The target was a DUF4440 domain-containing protein from Bacillales.

Target sequence: MTFHFNEAVNDVEDKQLEEHILLLEKQVMEYDYQKLSSLLAEDFREFGNSGTKYTKQDQLDSVINKNSPKHNNRFSVTEFKVNMLSPDVVLATYKTLRERDLKQSLRSSIWQNNGERWQMTFHQGTPTS

Starting nanobody, numbered sequentially along the chain: QVQLVESGGGLVQPGGSLRLSCAASGFKLYPDETNWYRQVPGQGLEWVTSIDYDGKTNYADSVKGRFTVSRDNPKSTVSLQMNSLKPEDTGVYYCMALRDTVTMREHWGQGTQVTVSS

Co-folded model of the target and the binder:
Amino acid sequence: MTFHFNEAVNDVEDKQLEEHILLLEKQVMEYDYQKLSSLLAEDFREFGNSGTKYTKQDQLDSVINKNSPKHNNRFSVTEFKVNMLSPDVVLATYKTLRERDLKQSLRSSIWQNNGERWQMTFHQGTPTS
Amino acid sequence: QVQLVESGGGLVQPGGSLRLSCAASGFKLYPDETNWYRQVPGQGLEWVTSIDYDGKTNYADSVKGRFTVSRDNPKSTVSLQMNSLKPEDTGVYYCMALRDTVTMREHWGQGTQVTVSS
């Protein structure tokens, strides 16, 4: 009984963590400077497709003008999965599909809990065409 | 920090041609792709074409065969050659630089008017 009960609890906690990290990933994709600043770790790094390396400041600088034409640029997220690497570190992997031209990318993020909140420390996308 | 400026819009008769340019300034932005969008009055924004960092192009069905996008990397200029223009091509044309990163940030120009009219 105890063994079986512990397995069921772990499945629920893993699913709850996965849903929470997914919510945070979606918040990083919003046009909100304060959320982005709180969700990216100070040592955040990202490798871009062209070989460009991005820092937290690079991402914050990209939110410098909110005046843009009204448009809907939709992405869907599928196959979202979280693997706990340690109690305070998770690997998130997922696929994005850009609806306009069906471009797909595989994505990975490292999230770390600093005792107060989860922050993203790393991201990389890989186009799959 | 990145400034995108479109130019080359104007008034043209149906069947005519225009060449739009999008010039970027700002040394910290290396976009994964550059796009052209257009806004027709009373309609939403429509994607027109894109060119990525290695030169691969894509076109909306409504413009294939009539429009050609190209890039001059030494000048950081993206051009849109528009041929066989139709009244339905009328609108404000915007260029947009996309960094395909976790934030999916878009940098938009201010637009240039294209009017196709008798």

All structures and outcomes here were computed rather than measured, so experiments might show different effects on binding.

The first round combined D32L in the binder's CDR1 with Y53L in CDR2. D32 had grazed target N49, S50 and Y54, while Y53 had rested against N49 and S50. The pair was predicted to leave binding essentially unchanged, and the starting design remained the running best. Both leucines stayed near S50, and binder P31 and D100 picked up nearby contacts that may have offset the small losses.

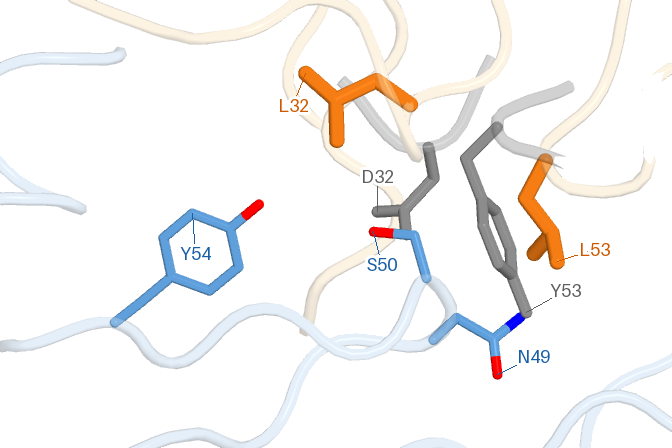
D32L and Y53L beside target N49, S50 and Y54, with old side chains gray, new ones orange and target residues blue. Dashes in these pictures mark polar contacts in a single prediction; only those that persist from model to model count as bonds in the text.

Round two changed the same lightly engaged aspartate alone, as D32G. This edit was predicted to weaken binding and was dropped. Glycine made no steady target contact. Since leucine had been tolerated in the earlier pair, the cost may have come from a more flexible CDR1.

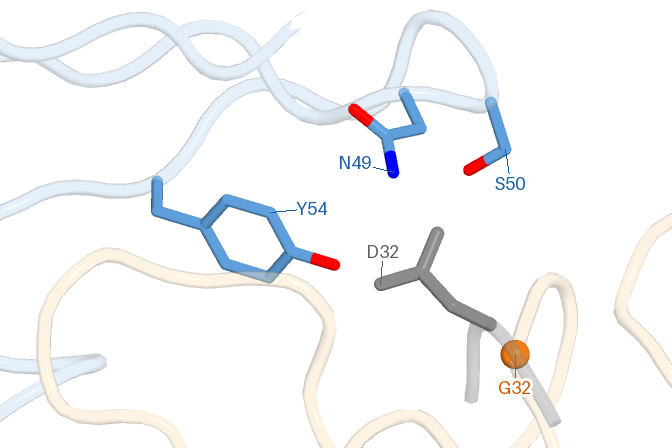
D32G near target N49, S50 and Y54.

In round three, CDR3 received T103P and R105I. T103 had touched target L36 and hydrogen-bonded to Q59; R105 had lain against Y31, S62 and V63 and bonded to the E30 backbone. The result was expected to be a stronger binder and became the running best. Proline nestled against target M29, L36 and V63, isoleucine retained Y31 and S62, and binder D32 gained a bond to the N49 backbone. Nonpolar side chains plausibly suited this largely hydrophobic surface, and proline may have stiffened the loop, although neither edit could be credited alone.

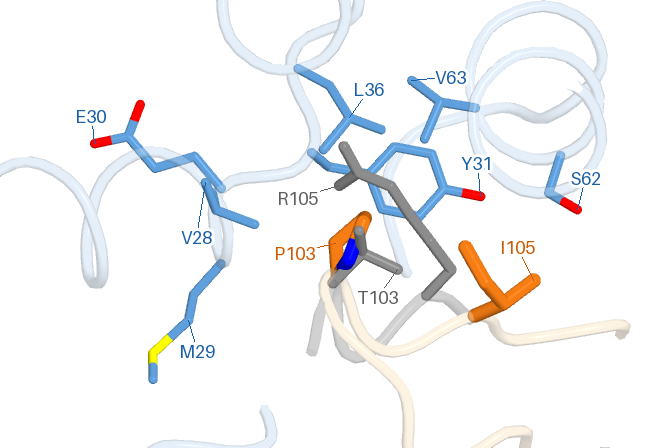
T103P and R105I among target M29, Y31, L36, S62 and V63.

Round four introduced Y30S in CDR1, where the tyrosine's backbone had hydrogen-bonded to target S50. Predicted binding hardly moved, and the edit was not kept. Serine only brushed target S50, T52 and Y54, suggesting that neither the ring nor that bond contributed much.

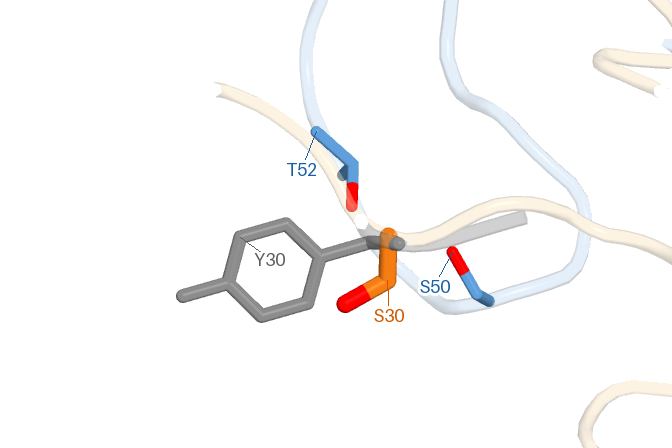
Y30S beside target S50 and T52.

Next, E106Q removed the charge from a CDR3 glutamate that had touched target P69 and hydrogen-bonded to N73. The model found the variant about as likely to bind, so the running best stood. Glutamine kept the P69 contact without the N73 bond, which therefore seemed dispensable.

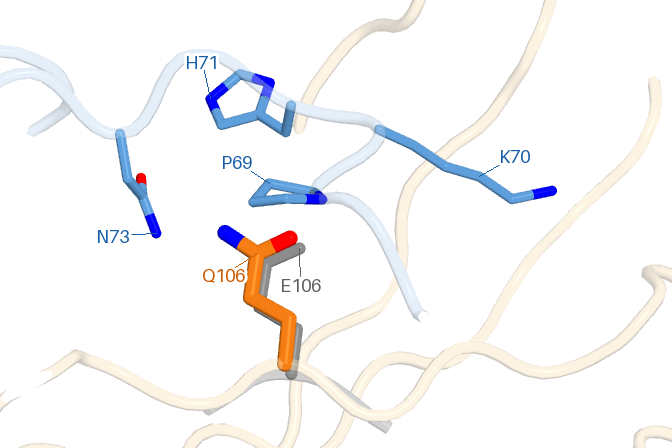
E106Q near target P69, H71 and N73.

Round six paired M96S with T101Y in CDR3. M96 had made no steady target contact, whereas T101 had sat against target E46 and Y54 and bonded to Q59. The combination was predicted to diminish binding sharply and was discarded. S96 remained out of contact, while tyrosine traded Y54 and Q59 for target E25, M29, R107 and H123. The ring may have been too bulky for threonine's site, though losing methionine could also have disturbed the nanobody's own packing.

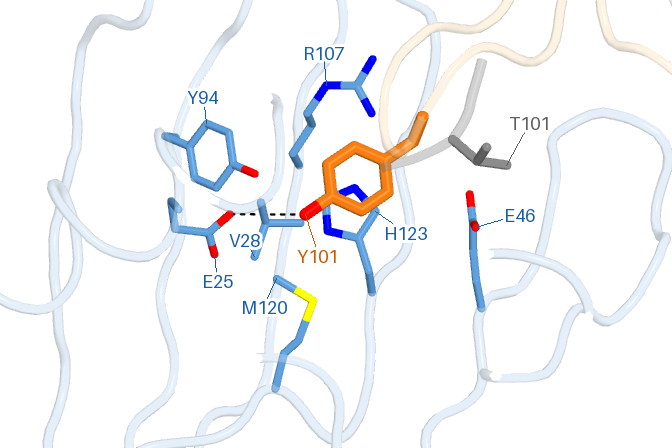
T101Y among target E25, E46, R107 and H123.

The seventh round tested M104Q, at a CDR3 methionine that had leaned on target N73 and F75. It was expected to enhance affinity and was carried forward. Glutamine retained F75, while binder framework residues L45 and W108 shifted from target K70 to P69, with W108 also reaching S68. A polar tip on a similarly long side chain may have suited the edge of the hydrophobic patch and let the framework settle.

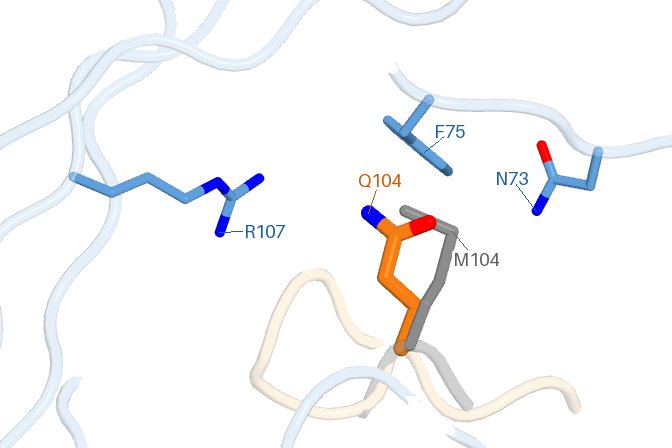
M104Q beside target N73, F75 and R107.

Round eight brought D100T and P103W into CDR3. D100 had formed a salt bridge with target R107, and P103 had fitted against M29, Y31 and L36. By the model, this design was far less likely to bind, and it was set aside. Threonine bonded to target N49 and tryptophan reached additionally to V28 and F75, but the nanobody shifted and lost framework contacts with P69 and H71. Crowding, the missing salt bridge, or both could have been responsible.

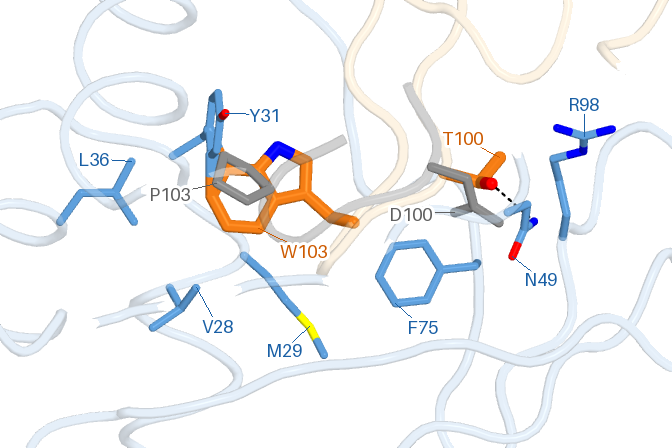
D100T and P103W with target M29, Y31, L36, N49 and F75.

Round nine coupled N35K in CDR1 with P103G. N35 had hydrogen-bonded to target R100, and P103 had occupied the patch around M29. A much weaker binder was expected, so neither edit was retained. Glycine scarcely touched the patch, and lysine paired with target D101 but approached the positive R98. The binder moved, and its E33 lost salt bridges to R98 and R100. Repulsion and a looser loop were both plausible causes.

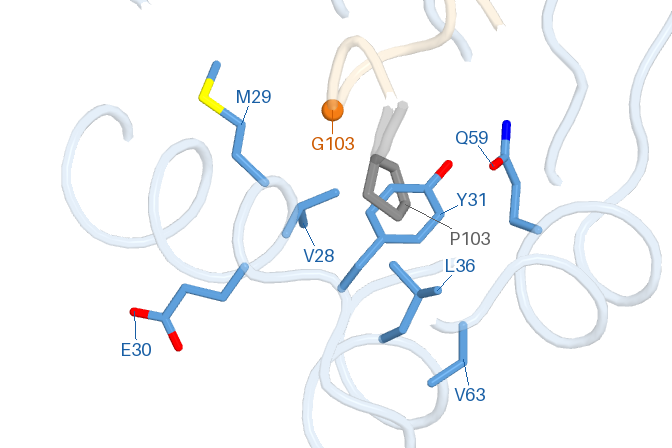
P103G near target M29, Y31 and L36.

The tenth round made P31F in CDR1 and E106I in CDR3. P31 had only skimmed target S50, while E106 had by then bonded to H71 and N73. Together the edits were predicted to reduce affinity and were abandoned. Phenylalanine found no steady partner, isoleucine lost both bonds, and binder D32 released the backbone of target N49 and S50. Either a reshaped CDR1 or lost polarity at 106 might have explained the decline.

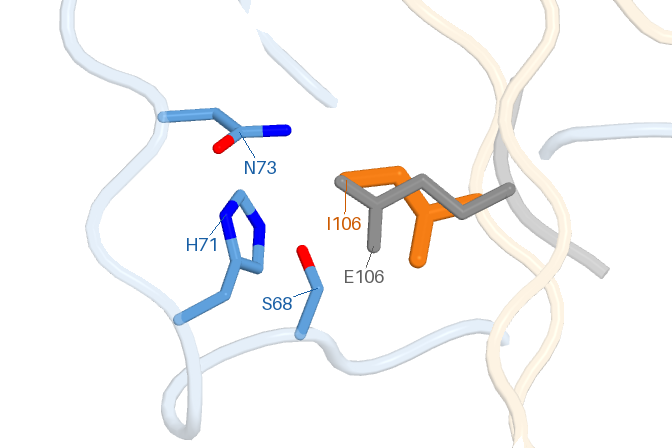
E106I beside target S68, H71 and N73.

In round eleven, E33Y and D100R replaced two acidic binder residues. E33, in CDR1, had formed salt bridges with target R98, R100 and K103 despite lying near D101; D100 had paired with R107. The model made binding less likely, leaving the running best in place. Both new residues touched target K103 and bonded to the S129 backbone, but the original salt bridges vanished and arginine sat near R107. This basic surface appeared to prefer acidic partners.

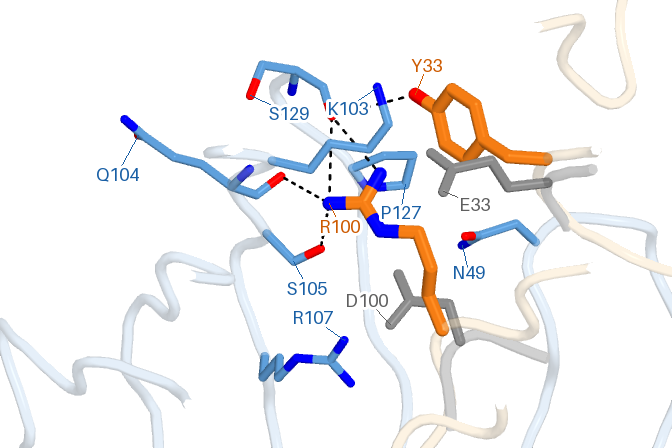
E33Y and D100R among target K103, S105, R107 and S129.

Round twelve applied D32R and Y53H. Binder D32 had bonded to the backbone of target N49 and S50, and Y53 had covered the same two residues. The edits were predicted to weaken binding greatly and were not adopted. Arginine had no steady contact and histidine only grazed N49, so the pair probably undid the hold on this target loop.

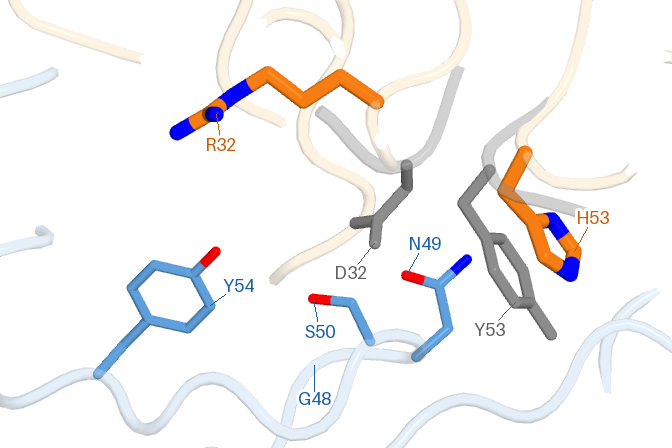
D32R and Y53H beside target N49 and S50.

N35A and T101G followed in round thirteen. Binder N35 had bonded to target R100, and T101 had contacted E46, Y54 and Q59. This variant was expected to be a weaker binder and went no further. Alanine barely reached R100, glycine made only glancing contacts, and binder R99 lost its bond to target S62. The smaller residues seemed unable to replace the polar interactions removed.

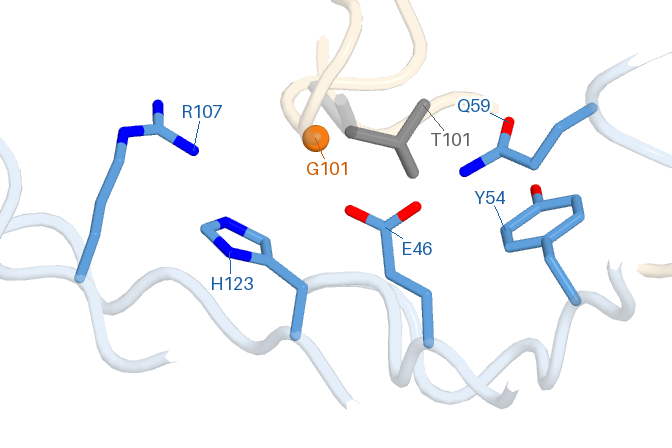
T101G near target E46, Y54 and Q59.

Round fourteen, Y53F, removed the hydroxyl from the CDR2 ring lying on target N49 and S50. No real change in affinity was predicted, and tyrosine stayed. Phenylalanine preserved both contacts, implying that the hydroxyl added little.

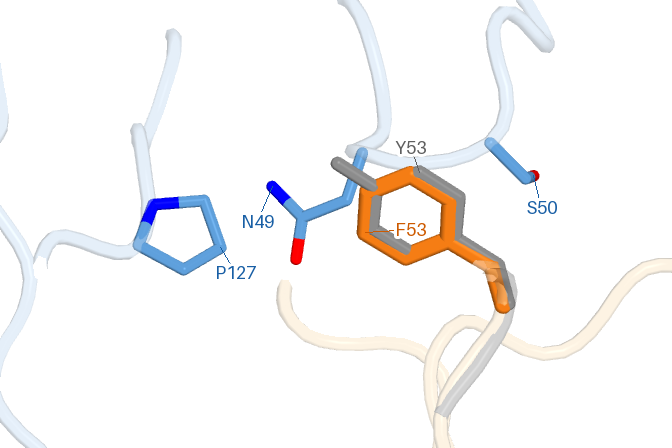
Y53F against target N49 and S50.

With Q104N, round fifteen shortened the binder side chain resting on target F75. The edit was predicted to diminish binding, so glutamine was retained. Asparagine still touched F75, leaving the result unexplained by contacts, though its shorter reach may have positioned the amide less well.

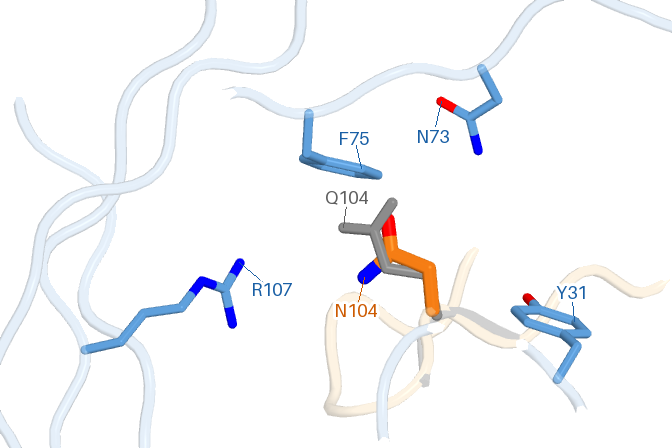
Q104N beside target N73, F75 and R107.

Round sixteen joined D32S to R99N. Binder D32 had held the N49 and S50 backbone, while R99, in CDR3, had lain on target Y54 and bonded to Q59 and S62. Affinity was expected to fall steeply, and the running best was unchanged. Serine bonded to N49 and asparagine to Y54, but Q59 and S62 were released, and binder T101 also lost Q59. Shorter side chains apparently could not sustain this network, although their separate effects were unknown.

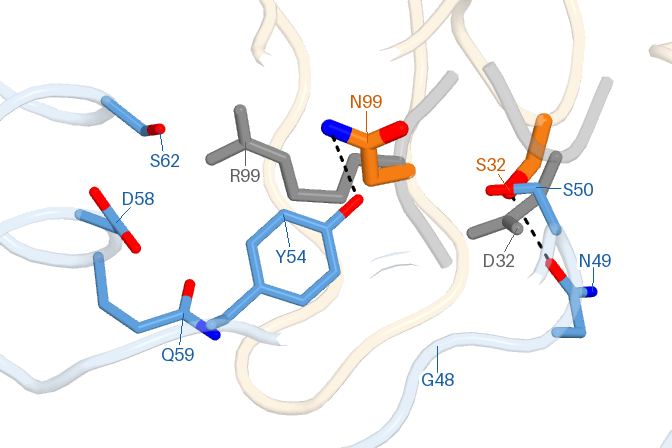
D32S and R99N with target N49, S50, Y54, Q59 and S62.

Round seventeen revisited E106Q, now with glutamine at binder position 104 and with E106 bonded to target H71 and N73. Predicted binding again stayed level, and the edit was left out. Glutamine touched target P69 and bonded to the backbone of K70 and H71, suggesting that a neutral polar group served as well as a charge.

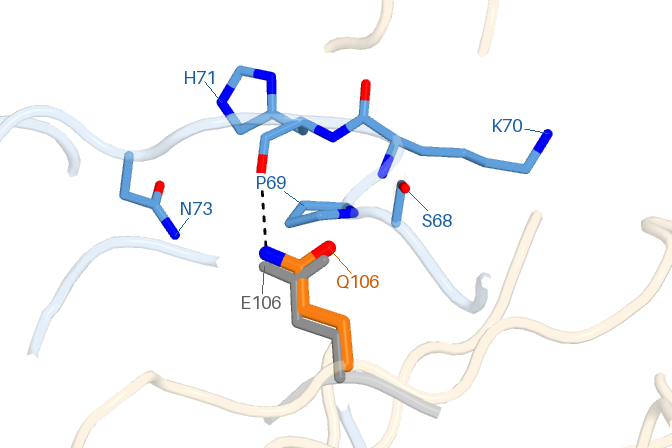
E106Q among target P69, K70, H71 and N73.

Round eighteen tested E33W at the binder glutamate bridging target R98, R100 and K103. The variant was less likely to bind, by the model, and was rejected. Tryptophan lay against target N73, R98 and R100, but the salt bridges disappeared, along with hydrogen bonds from binder D32 and N35. Aromatic packing seemed a poor substitute for complementary charge.

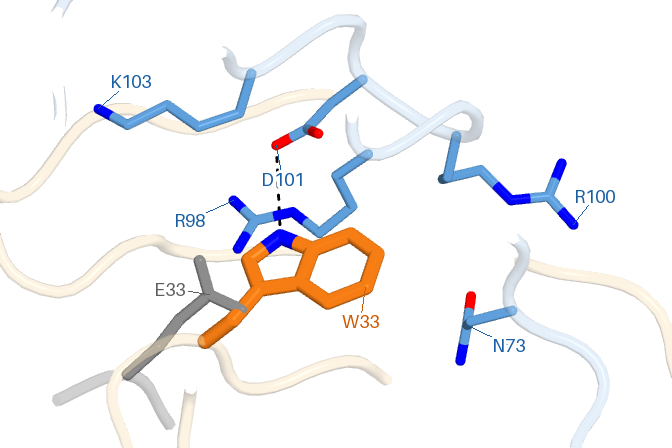
E33W among target N73, R98, R100 and K103.

The best design overall came from round seven and carried T103P, M104Q and R105I. It was expected to be a much stronger binder than the start, and its interface was modelled with confidence.

Final sequence: QVQLVESGGGLVQPGGSLRLSCAASGFKLYPDETNWYRQVPGQGLEWVTSIDYDGKTNYADSVKGRFTVSRDNPKSTVSLQMNSLKPEDTGVYYCMALRDTVPQIEHWGQGTQVTVSS

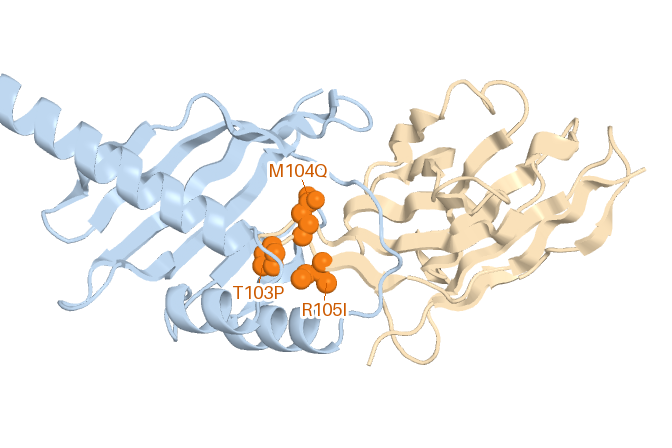
The final complex, with the target pale blue, the binder pale orange and side chains differing from the start as orange spheres.

Against this target, the predictions favored a CDR3 with compact nonpolar contacts: binder V102 against target V28, M120 and H123, and P103 and I105 on the patch around M29, Y31 and L36. Beside them, glutamine at 104 outperformed methionine and asparagine next to target F75. The preferred designs kept binder E33 and D100 facing the target's basic residues, N35 bonded to R100, D32 holding the N49 and S50 backbone, and R99 and T101 bonded to Q59. Position 53 accepted either tyrosine or phenylalanine, and 106 either glutamate or glutamine, while framework L45 and W108 rested near target P69.

The predictions disfavored glycine at binder position 32, tryptophan at 33 and asparagine at 104. On the less certain evidence of paired edits, they also argued against glycine or large aromatics at 101 and 103, positive charge at 32, 35 or 100, and a shortened side chain at 99.